The target is a DUF4160 domain-containing protein from Pseudomonadota.

Target sequence: MPSVSRINGLRVVIYPNDHKLAHVHVIGSGREASFYLNCPEGPPESRESKGFRAHELNPLVEKLMASLDEMCRSWRKIHGSFN

Starting nanobody, numbered sequentially along the chain: QVQLVESGGGLVQAGGSLRLSCAASGRHVSKYTLGWYRQAPGKQRELVAAINHKDSTVYGDFVKGRFTISRGNAKNTVYLQMNSLSVEDTAVYYCAASLLYNDADPWYNLDIINYWGQGTQVTVSS

Predicted starting complex, target first:
């Protein structure tokens, strides 16, 4: 499973077989959340979440926004486009 | 990090108007949803209005067309025009910023707010 980054000790993952709108999964400690990146401009937005409270998602979205260019490039490298 | 500074609060007679301003500064401020919440003594903080990065707006039910939120051209300032004020509008008004946007979630969940301002007092006298 290709990890493209880490934020707050959690893995940021882009799945190669997913052909939906550009998004990432943030995974760790038995928890998982996914976020649409809204490439190239953002902002990232919550897609699905399991095990995270709302206040725990806030810093994740901020870190994704801060590294949005990297995340969007990784998605495009894997999937060829943002759509 | 984002910093929020409110201004424009004060004392006003019932039926009067006030205009609140919030200046936001920090990285990526134009991507945040900015909004206003209020808290009266002994009550929970509640949504007044919010405006996202695409200028889409939402209002609390009690607003009933009396207040209008707007965002400056540079996206780093938000305004709240409050008309037809009544005593029930007396509260501390807080500017808020959230990057965690979800159209399906009610804006009543305060845990989605990344940053709060210090608040500005609005007092409506009868």
């Amino acid at each position: 499973m290709p990890s493209v980054s880490r934020i707050n000790g959690l893995r940021v993952v882009i799945y190669p077989n997913d052909h939906k709108l550009a998004h990432v999964h943030v995974i760790g400690s038995g928890r998982e959340a996914s976020f649409y990146l809204n490439c190239p401009e953002g902002p990232p937005e919550s897609r699905e979440s399991k095990g995270f409270r709302a206040h725990e998602l806030n810093p994740l979205v901020e870190k994704l926004m801060a590294s949005l260019d990297e995340m969007c490039r990784s998605w495009r490298k894997i999937h060829g486009s943002f759509n | 990090q984002v910093q929020l500074v409110e201004s424009g609060g004060g004392l006003v007679q019932a039926g009067g108007s006030l205009r609140l301003s919030c200046a936001a500064s920090g990285r990526h401020v134009s991507k945040y949803t900015l909004g206003w919440y209020r808290q009266a003594p002994g009550k929970q903080r509640e949504l007044v209005a919010a405006i996202n990065h695409k200028d889409s707006t939402v209002y609390g039910d009690f607003v009933k067309g009396r207040f209008t939120i707007s965002r400056g051209n540079a996206k780093n300032t938000v305004y709240l025009q409050m008309n037809s004020l009544s005593v029930e509008d007396t509260a501390v008004y807080y500017c808020a910023a959230s990057l965690l946007y979800n159209d399906a979630d009610p804006w009543y969940n305060l845990d989605i707010i990344n940053y709060w301002g210090q608040g500005t007092q609005v007092t409506v006298s009868s």

Every structure and binding outcome here comes from computation rather than experiment.

## Round 1: Tyr101

The first mutation is leucine in place of Tyr101, in the binder's CDR3, and predicted binding holds. The tyrosine only grazes target Glu45 and Ser46, and leucine finds no lasting partner, so there seems little to lose. The starting design remains the template, our best so far.

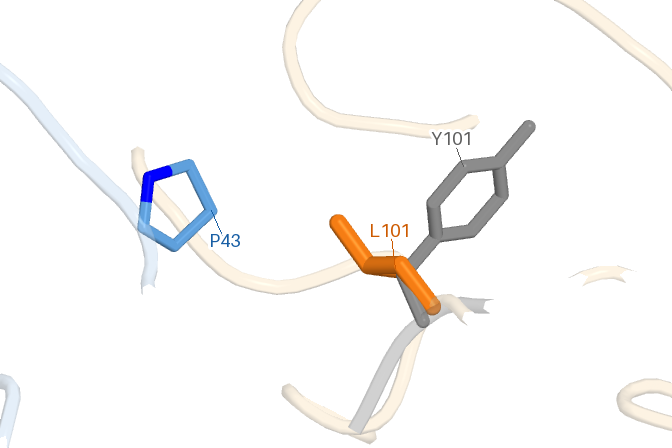
Leucine (orange) in place of Tyr101 (gray), with target Pro43 (blue). Each close-up shows one of several predicted models, with close polar atoms joined by dashes; the text follows the consensus of the predictions, so the two can differ.

## Round 2: Asp111

Serine in place of Asp111, in CDR3, is predicted to leave the binder about as potent as the template. Aspartate rests against target His55, which the shorter serine hardly reaches, suggesting that this contact matters little. The template stays.

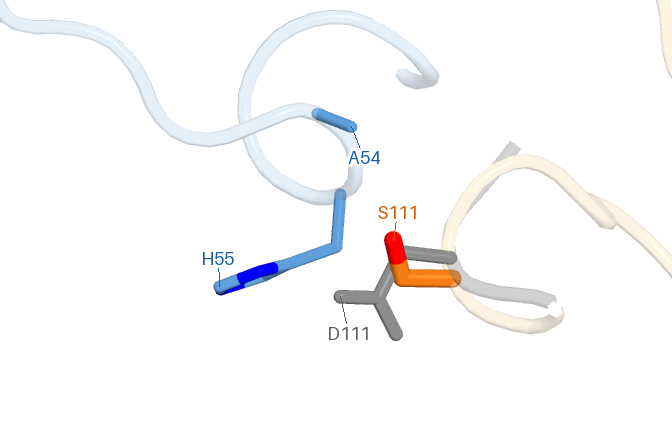
Serine in place of Asp111, with target Ala54 and His55.

## Round 3: Tyr32 and Asn102

With histidines in place of Tyr32 in CDR1 and Asn102 in CDR3, the modelled interaction is severely undermined. In the template, Tyr32 hydrogen-bonds to target Glu62, while Asn102 just brushes target Ser46. The mutant cannot be placed reliably, so we have no new contacts to interpret, and both mutations are dropped.

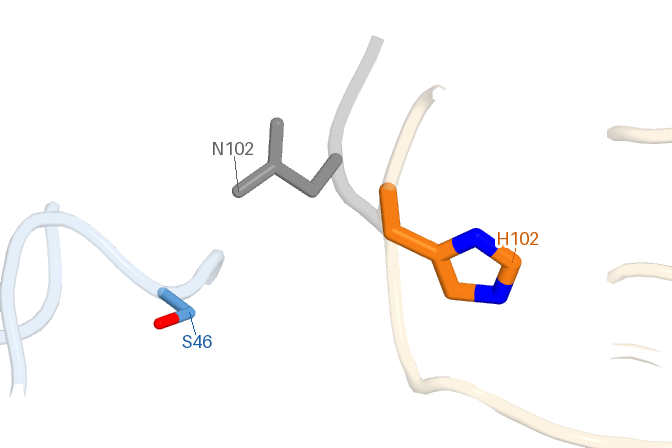
Histidine in place of Asn102, with target Ser46.

## Round 4: Tyr32 and Leu100

Next come isoleucine in place of Tyr32 and phenylalanine in place of CDR3's Leu100, and predicted binding worsens sharply. Isoleucine cannot make tyrosine's hydrogen bond to target Glu62, and phenylalanine adds bulk where leucine skims target Asn58 and Val61. Either could hurt, but the pose is too uncertain to tell. Neither is kept.

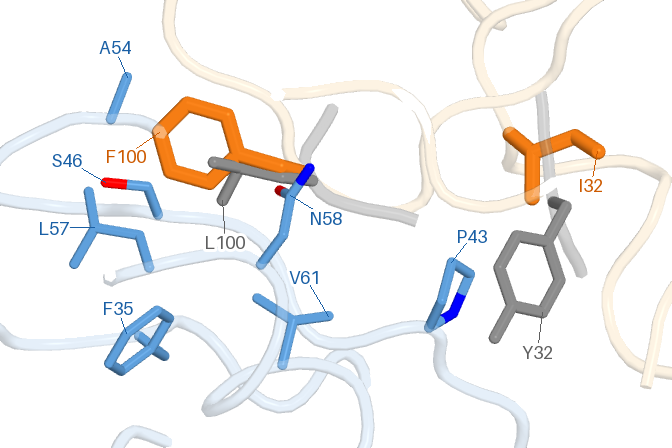
Phenylalanine in place of Leu100 and isoleucine in place of Tyr32, with target Phe35, Pro43, Ser46, Ala54, Leu57, Asn58 and Val61.

## Round 5: Leu99

Methionine in place of Leu99, in CDR3, is expected to make the binder more potent. Leucine lies against target Val61, Glu62 and Met65; methionine keeps Val61 and Met65 but exchanges Glu62 for Pro43. Its longer, flexible side chain probably fits this nonpolar patch better. This becomes the template.

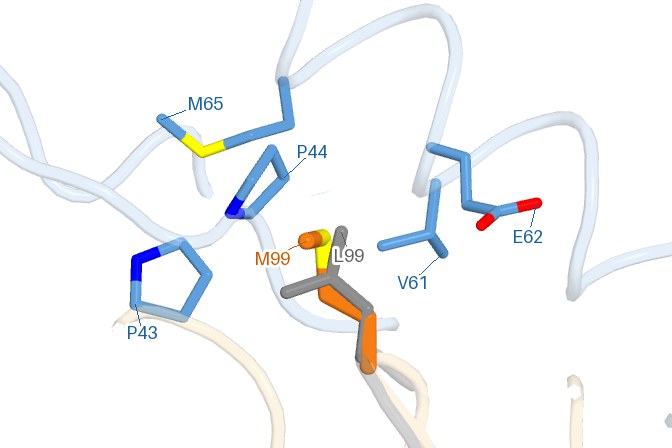
Methionine in place of Leu99, with target Pro43, Pro44, Val61, Glu62 and Met65.

## Round 6: His28 and His53

Once we have methionine in place of His28 in CDR1 and glutamine in place of His53 in CDR2, the computed interaction is greatly weakened. The histidines sit against target Met65 and Pro43, respectively. Rings may suit those surfaces, though without a trustworthy pose that is conjecture. The template stands.

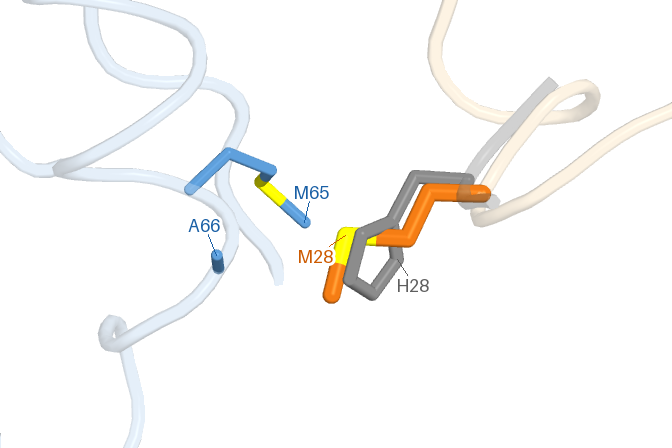
Methionine in place of His28, with target Met65 and Ala66.

## Round 7: His28 and Asp103

Here it is tyrosine in place of His28 and arginine in place of CDR3's Asp103, and predicted binding improves. The larger ring covers target Ala66 as well as Met65. Arginine lightly touches target Glu45, a complementary charge, where aspartate had no stable contact. Binder Leu100 also settles onto target Val61, while binder Ile112 loses a backbone hydrogen bond to target Asn58. Both mutations enter the template, and either could account for the gain.

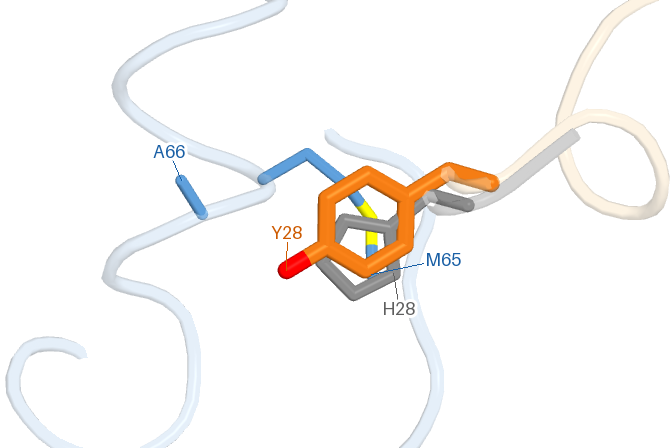
Tyrosine in place of His28, with target Met65 and Ala66.

## Round 8: Arg103 and Tyr115

Methionine in place of Arg103 and alanine in place of Tyr115, both in CDR3, are predicted to make the binder less potent. Methionine loses arginine's light touch on target Glu45. Alanine gives up tyrosine's hydrogen bond and packing with target Glu62, and binder Tyr32 stops packing there too. Those losses plausibly explain the decline, and the pair is discarded.

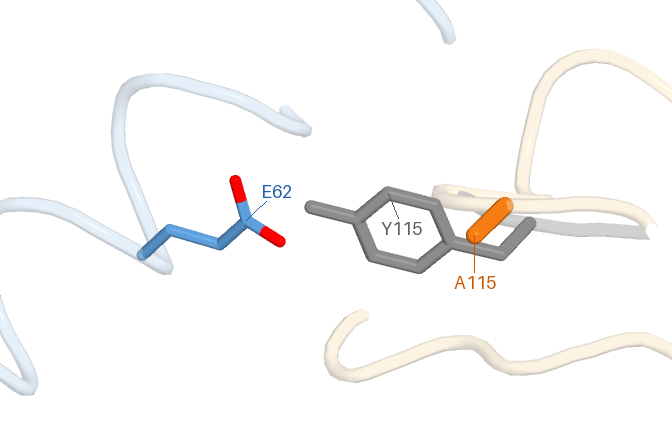
Alanine in place of Tyr115, with target Glu62.

## Round 9: Asn114

With leucine in place of Asn114, in CDR3, the modelled interaction is undermined. Asparagine lies against target Asn58 and hydrogen-bonds to Glu62; leucine simply packs against both. Binder Ser98 and Ile112 gain hydrogen bonds to Asn58, but binder Leu100 comes off target Val61. I suspect leucine's bulk disturbs the neighbouring fit. The template is unchanged.

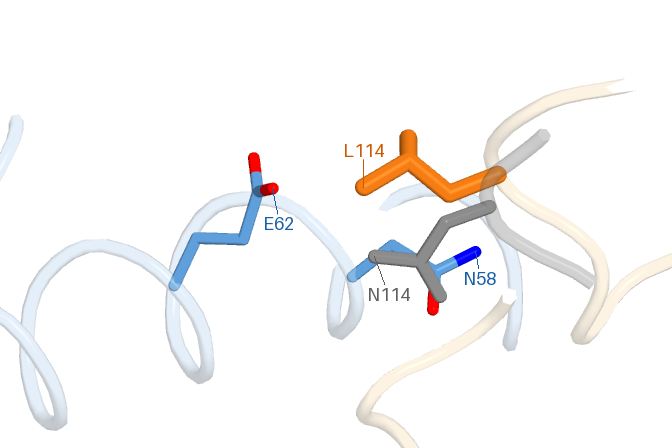
Leucine in place of Asn114, with target Asn58 and Glu62.

## Round 10: Tyr28 and Tyr115

This round puts phenylalanine in place of both Tyr28 and Tyr115, and predicted binding falls steeply. The ring at 28 still covers target Met65 and Ala66. At 115, the hydrogen bond to target Glu62 goes with the hydroxyl, the ring hardly meets that glutamate, and binder Tyr32 loses its packing there. That points toward 115 without isolating it. Neither mutation is retained.

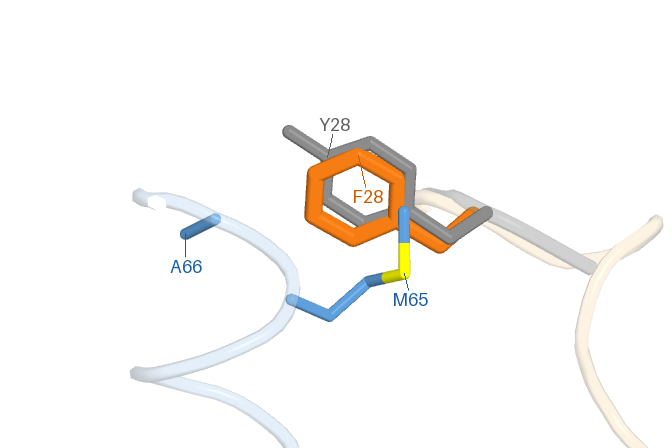
Phenylalanine in place of Tyr28, with target Met65 and Ala66.

## Round 11: Asp111 and Asn114

Histidine in place of Asp111 and alanine in place of Asn114 are expected to make the binder more potent. Histidine loses aspartate's glancing contacts with target Ala54, His55 and Asn58. Alanine stays against Asn58 but surrenders the hydrogen bond to target Glu62.

The gains appear elsewhere: binder Ser98 hydrogen-bonds to Asn58, while binder Met99 and Tyr101 pack against target Glu62 and Glu45, respectively. A smaller residue at 114 may let CDR3 seat better, though histidine could contribute. Both join the template.

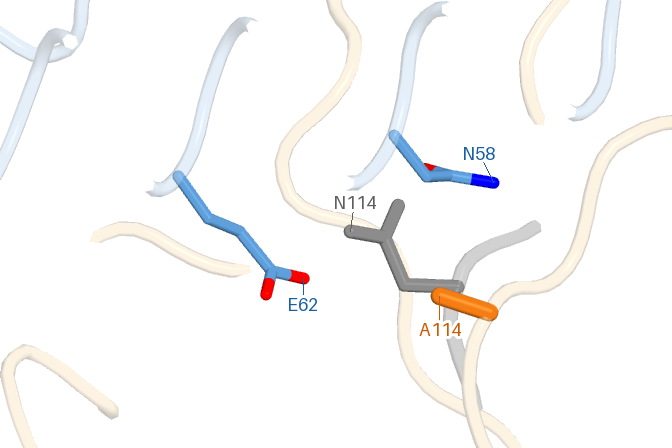
Alanine in place of Asn114, with target Asn58 and Glu62.

## Round 12: Asn102 and Ile112

Once CDR3 carries glutamine in place of Asn102 and tryptophan in place of Ile112, the computed interaction weakens. Tryptophan keeps isoleucine's contacts with target Ala54 and Asn58 and adds His55. Glutamine only leans on target Ser46, where asparagine made a hydrogen bond, and binder Tyr101 and Tyr108 also lose hydrogen bonding to that serine. This fraying may outweigh a new bond from binder Arg103 to target Asn38. We keep the template.

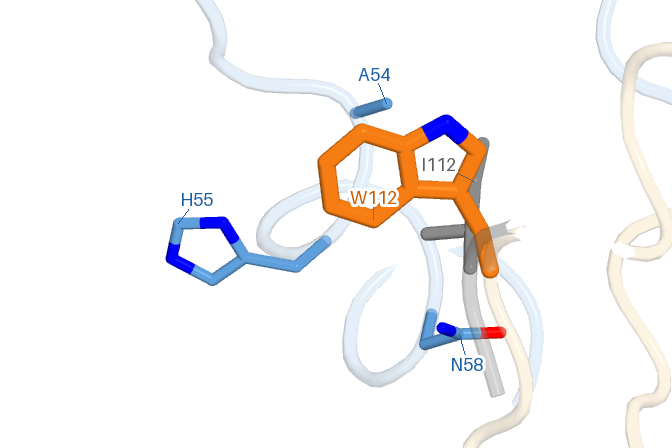
Tryptophan in place of Ile112, with target Ala54, His55 and Asn58.

## Round 13: Leu100 and Tyr115

Now it is glutamine in place of Leu100 and leucine in place of Tyr115, and predicted binding is far worse. Glutamine stays against target Leu57 and Asn58 and hydrogen-bonds to Asn58 and the Ala54 backbone, but leaves Val61. Leucine at 115 lets go of target Glu62, and binder Ser98 and Tyr108 lose their hydrogen bonds. The new polar contacts apparently cannot compensate, and both mutations are dropped.

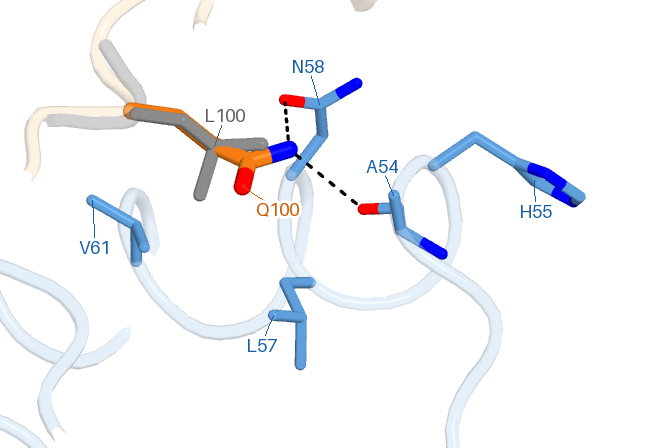
Glutamine in place of Leu100, with target Ala54, His55, Leu57, Asn58 and Val61.

## Round 14: Tyr101 and Ala114

Phenylalanine in place of Tyr101 and leucine in place of Ala114 are predicted to make the binder much less potent. Phenylalanine preserves the packing with target Glu45 and the backbone hydrogen bonds to Ser46. Leucine reaches target Glu62 as well as Asn58, but binder Met99 loses Glu62 and binder Leu100 loses target Val61. The echo of round 9 suggests crowding at 114. The template stays.

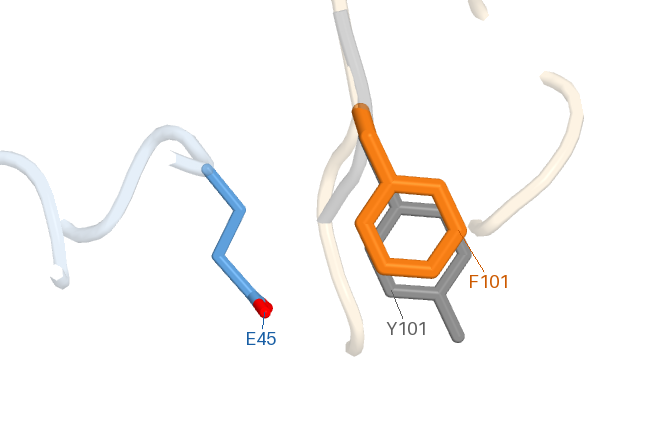
Phenylalanine in place of Tyr101, with target Glu45.

## Round 15: Tyr108 and Tyr115

With asparagines in place of CDR3's Tyr108 and Tyr115, the modelled interaction is undermined. The tyrosines hydrogen-bond to target Ser46 and Glu62, respectively, and neither replacement holds a contact. Asparagine is polar but presumably too short for either gap. Binder Asn102 gains a bond to the Ser46 backbone, but the pair is not carried forward.

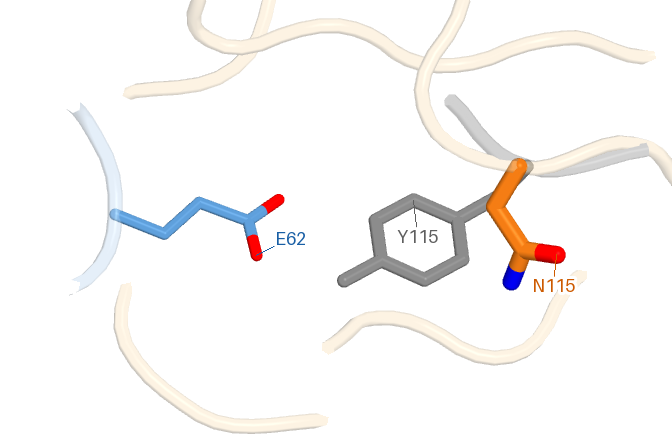
Asparagine in place of Tyr115, with target Glu62.

## Round 16: Arg103 and Tyr115

The mutations here are tyrosine in place of Arg103 and leucine in place of Tyr115, and predicted binding worsens. In this template, arginine packs against target Tyr36 and Glu45, making a salt bridge and a backbone hydrogen bond with the glutamate. Neutral tyrosine keeps none of this, and leucine again abandons target Glu62. Either loss could explain the result, and the template stands.

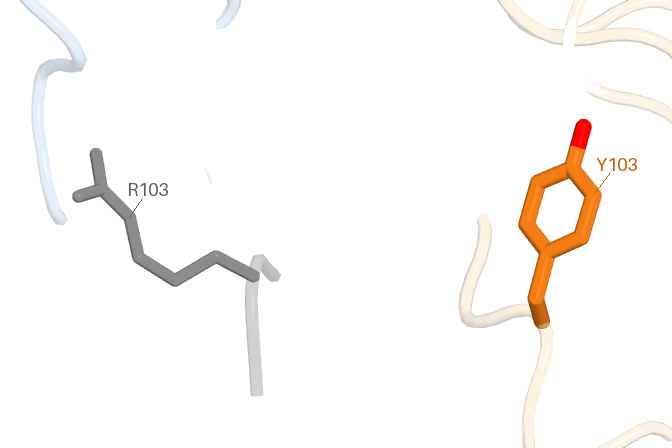
Tyrosine in place of Arg103, with the old binder laid onto the new pose and no target residue near enough to draw.

## What the predictions favor

The best design is the round 11 template, carrying Tyr28, Met99, Arg103, His111 and Ala114. Its interface is confidently modelled, and its predicted binding is far better than the starting design's.

Final sequence: QVQLVESGGGLVQAGGSLRLSCAASGRYVSKYTLGWYRQAPGKQRELVAAINHKDSTVYGDFVKGRFTISRGNAKNTVYLQMNSLSVEDTAVYYCAASMLYNRADPWYNLHIIAYWGQGTQVTVSS

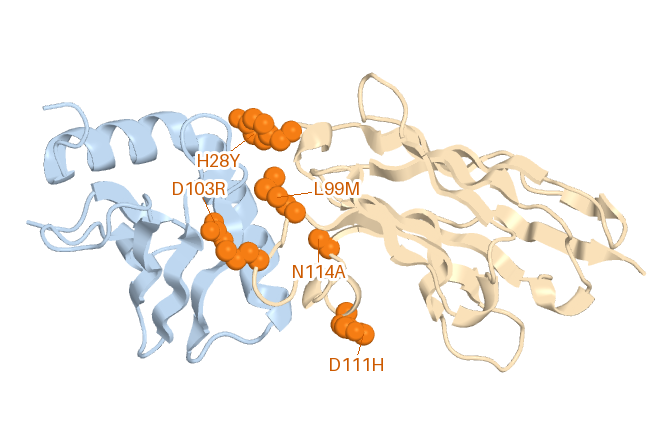
The final complex, with the target pale blue, the binder pale orange and side chains that differ from the start as orange spheres.

The predictions favor covering the target's nonpolar surface: binder Met99 across Pro43, Val61 and Met65, binder Leu100 on Leu57 and Val61, and a tyrosine at binder position 28 over Met65 and Ala66. Binder Lys31 and His53 add packing at Pro43. Only the methionine's benefit is shown in isolation.

They also favor polar partners with sufficient reach. Binder Tyr32 and Tyr115 hydrogen-bond to target Glu62, and every variant replacing either fares worse, although always alongside another mutation. On the target's strand, Glu45 takes the positive charge of binder Arg103, while Ser46 hydrogen-bonds with binder Asn102, Tyr108 and the Tyr101 backbone.

Beside target Asn58, which bonds to binder Ser98 and the Ile112 backbone, the models appear to prefer a small residue at binder position 114, whereas 111 seems tolerant. They argue against leucine at 114, against removing the hydroxyls facing Glu62, and against trading the Ser46 hydrogen bonds for extra packing.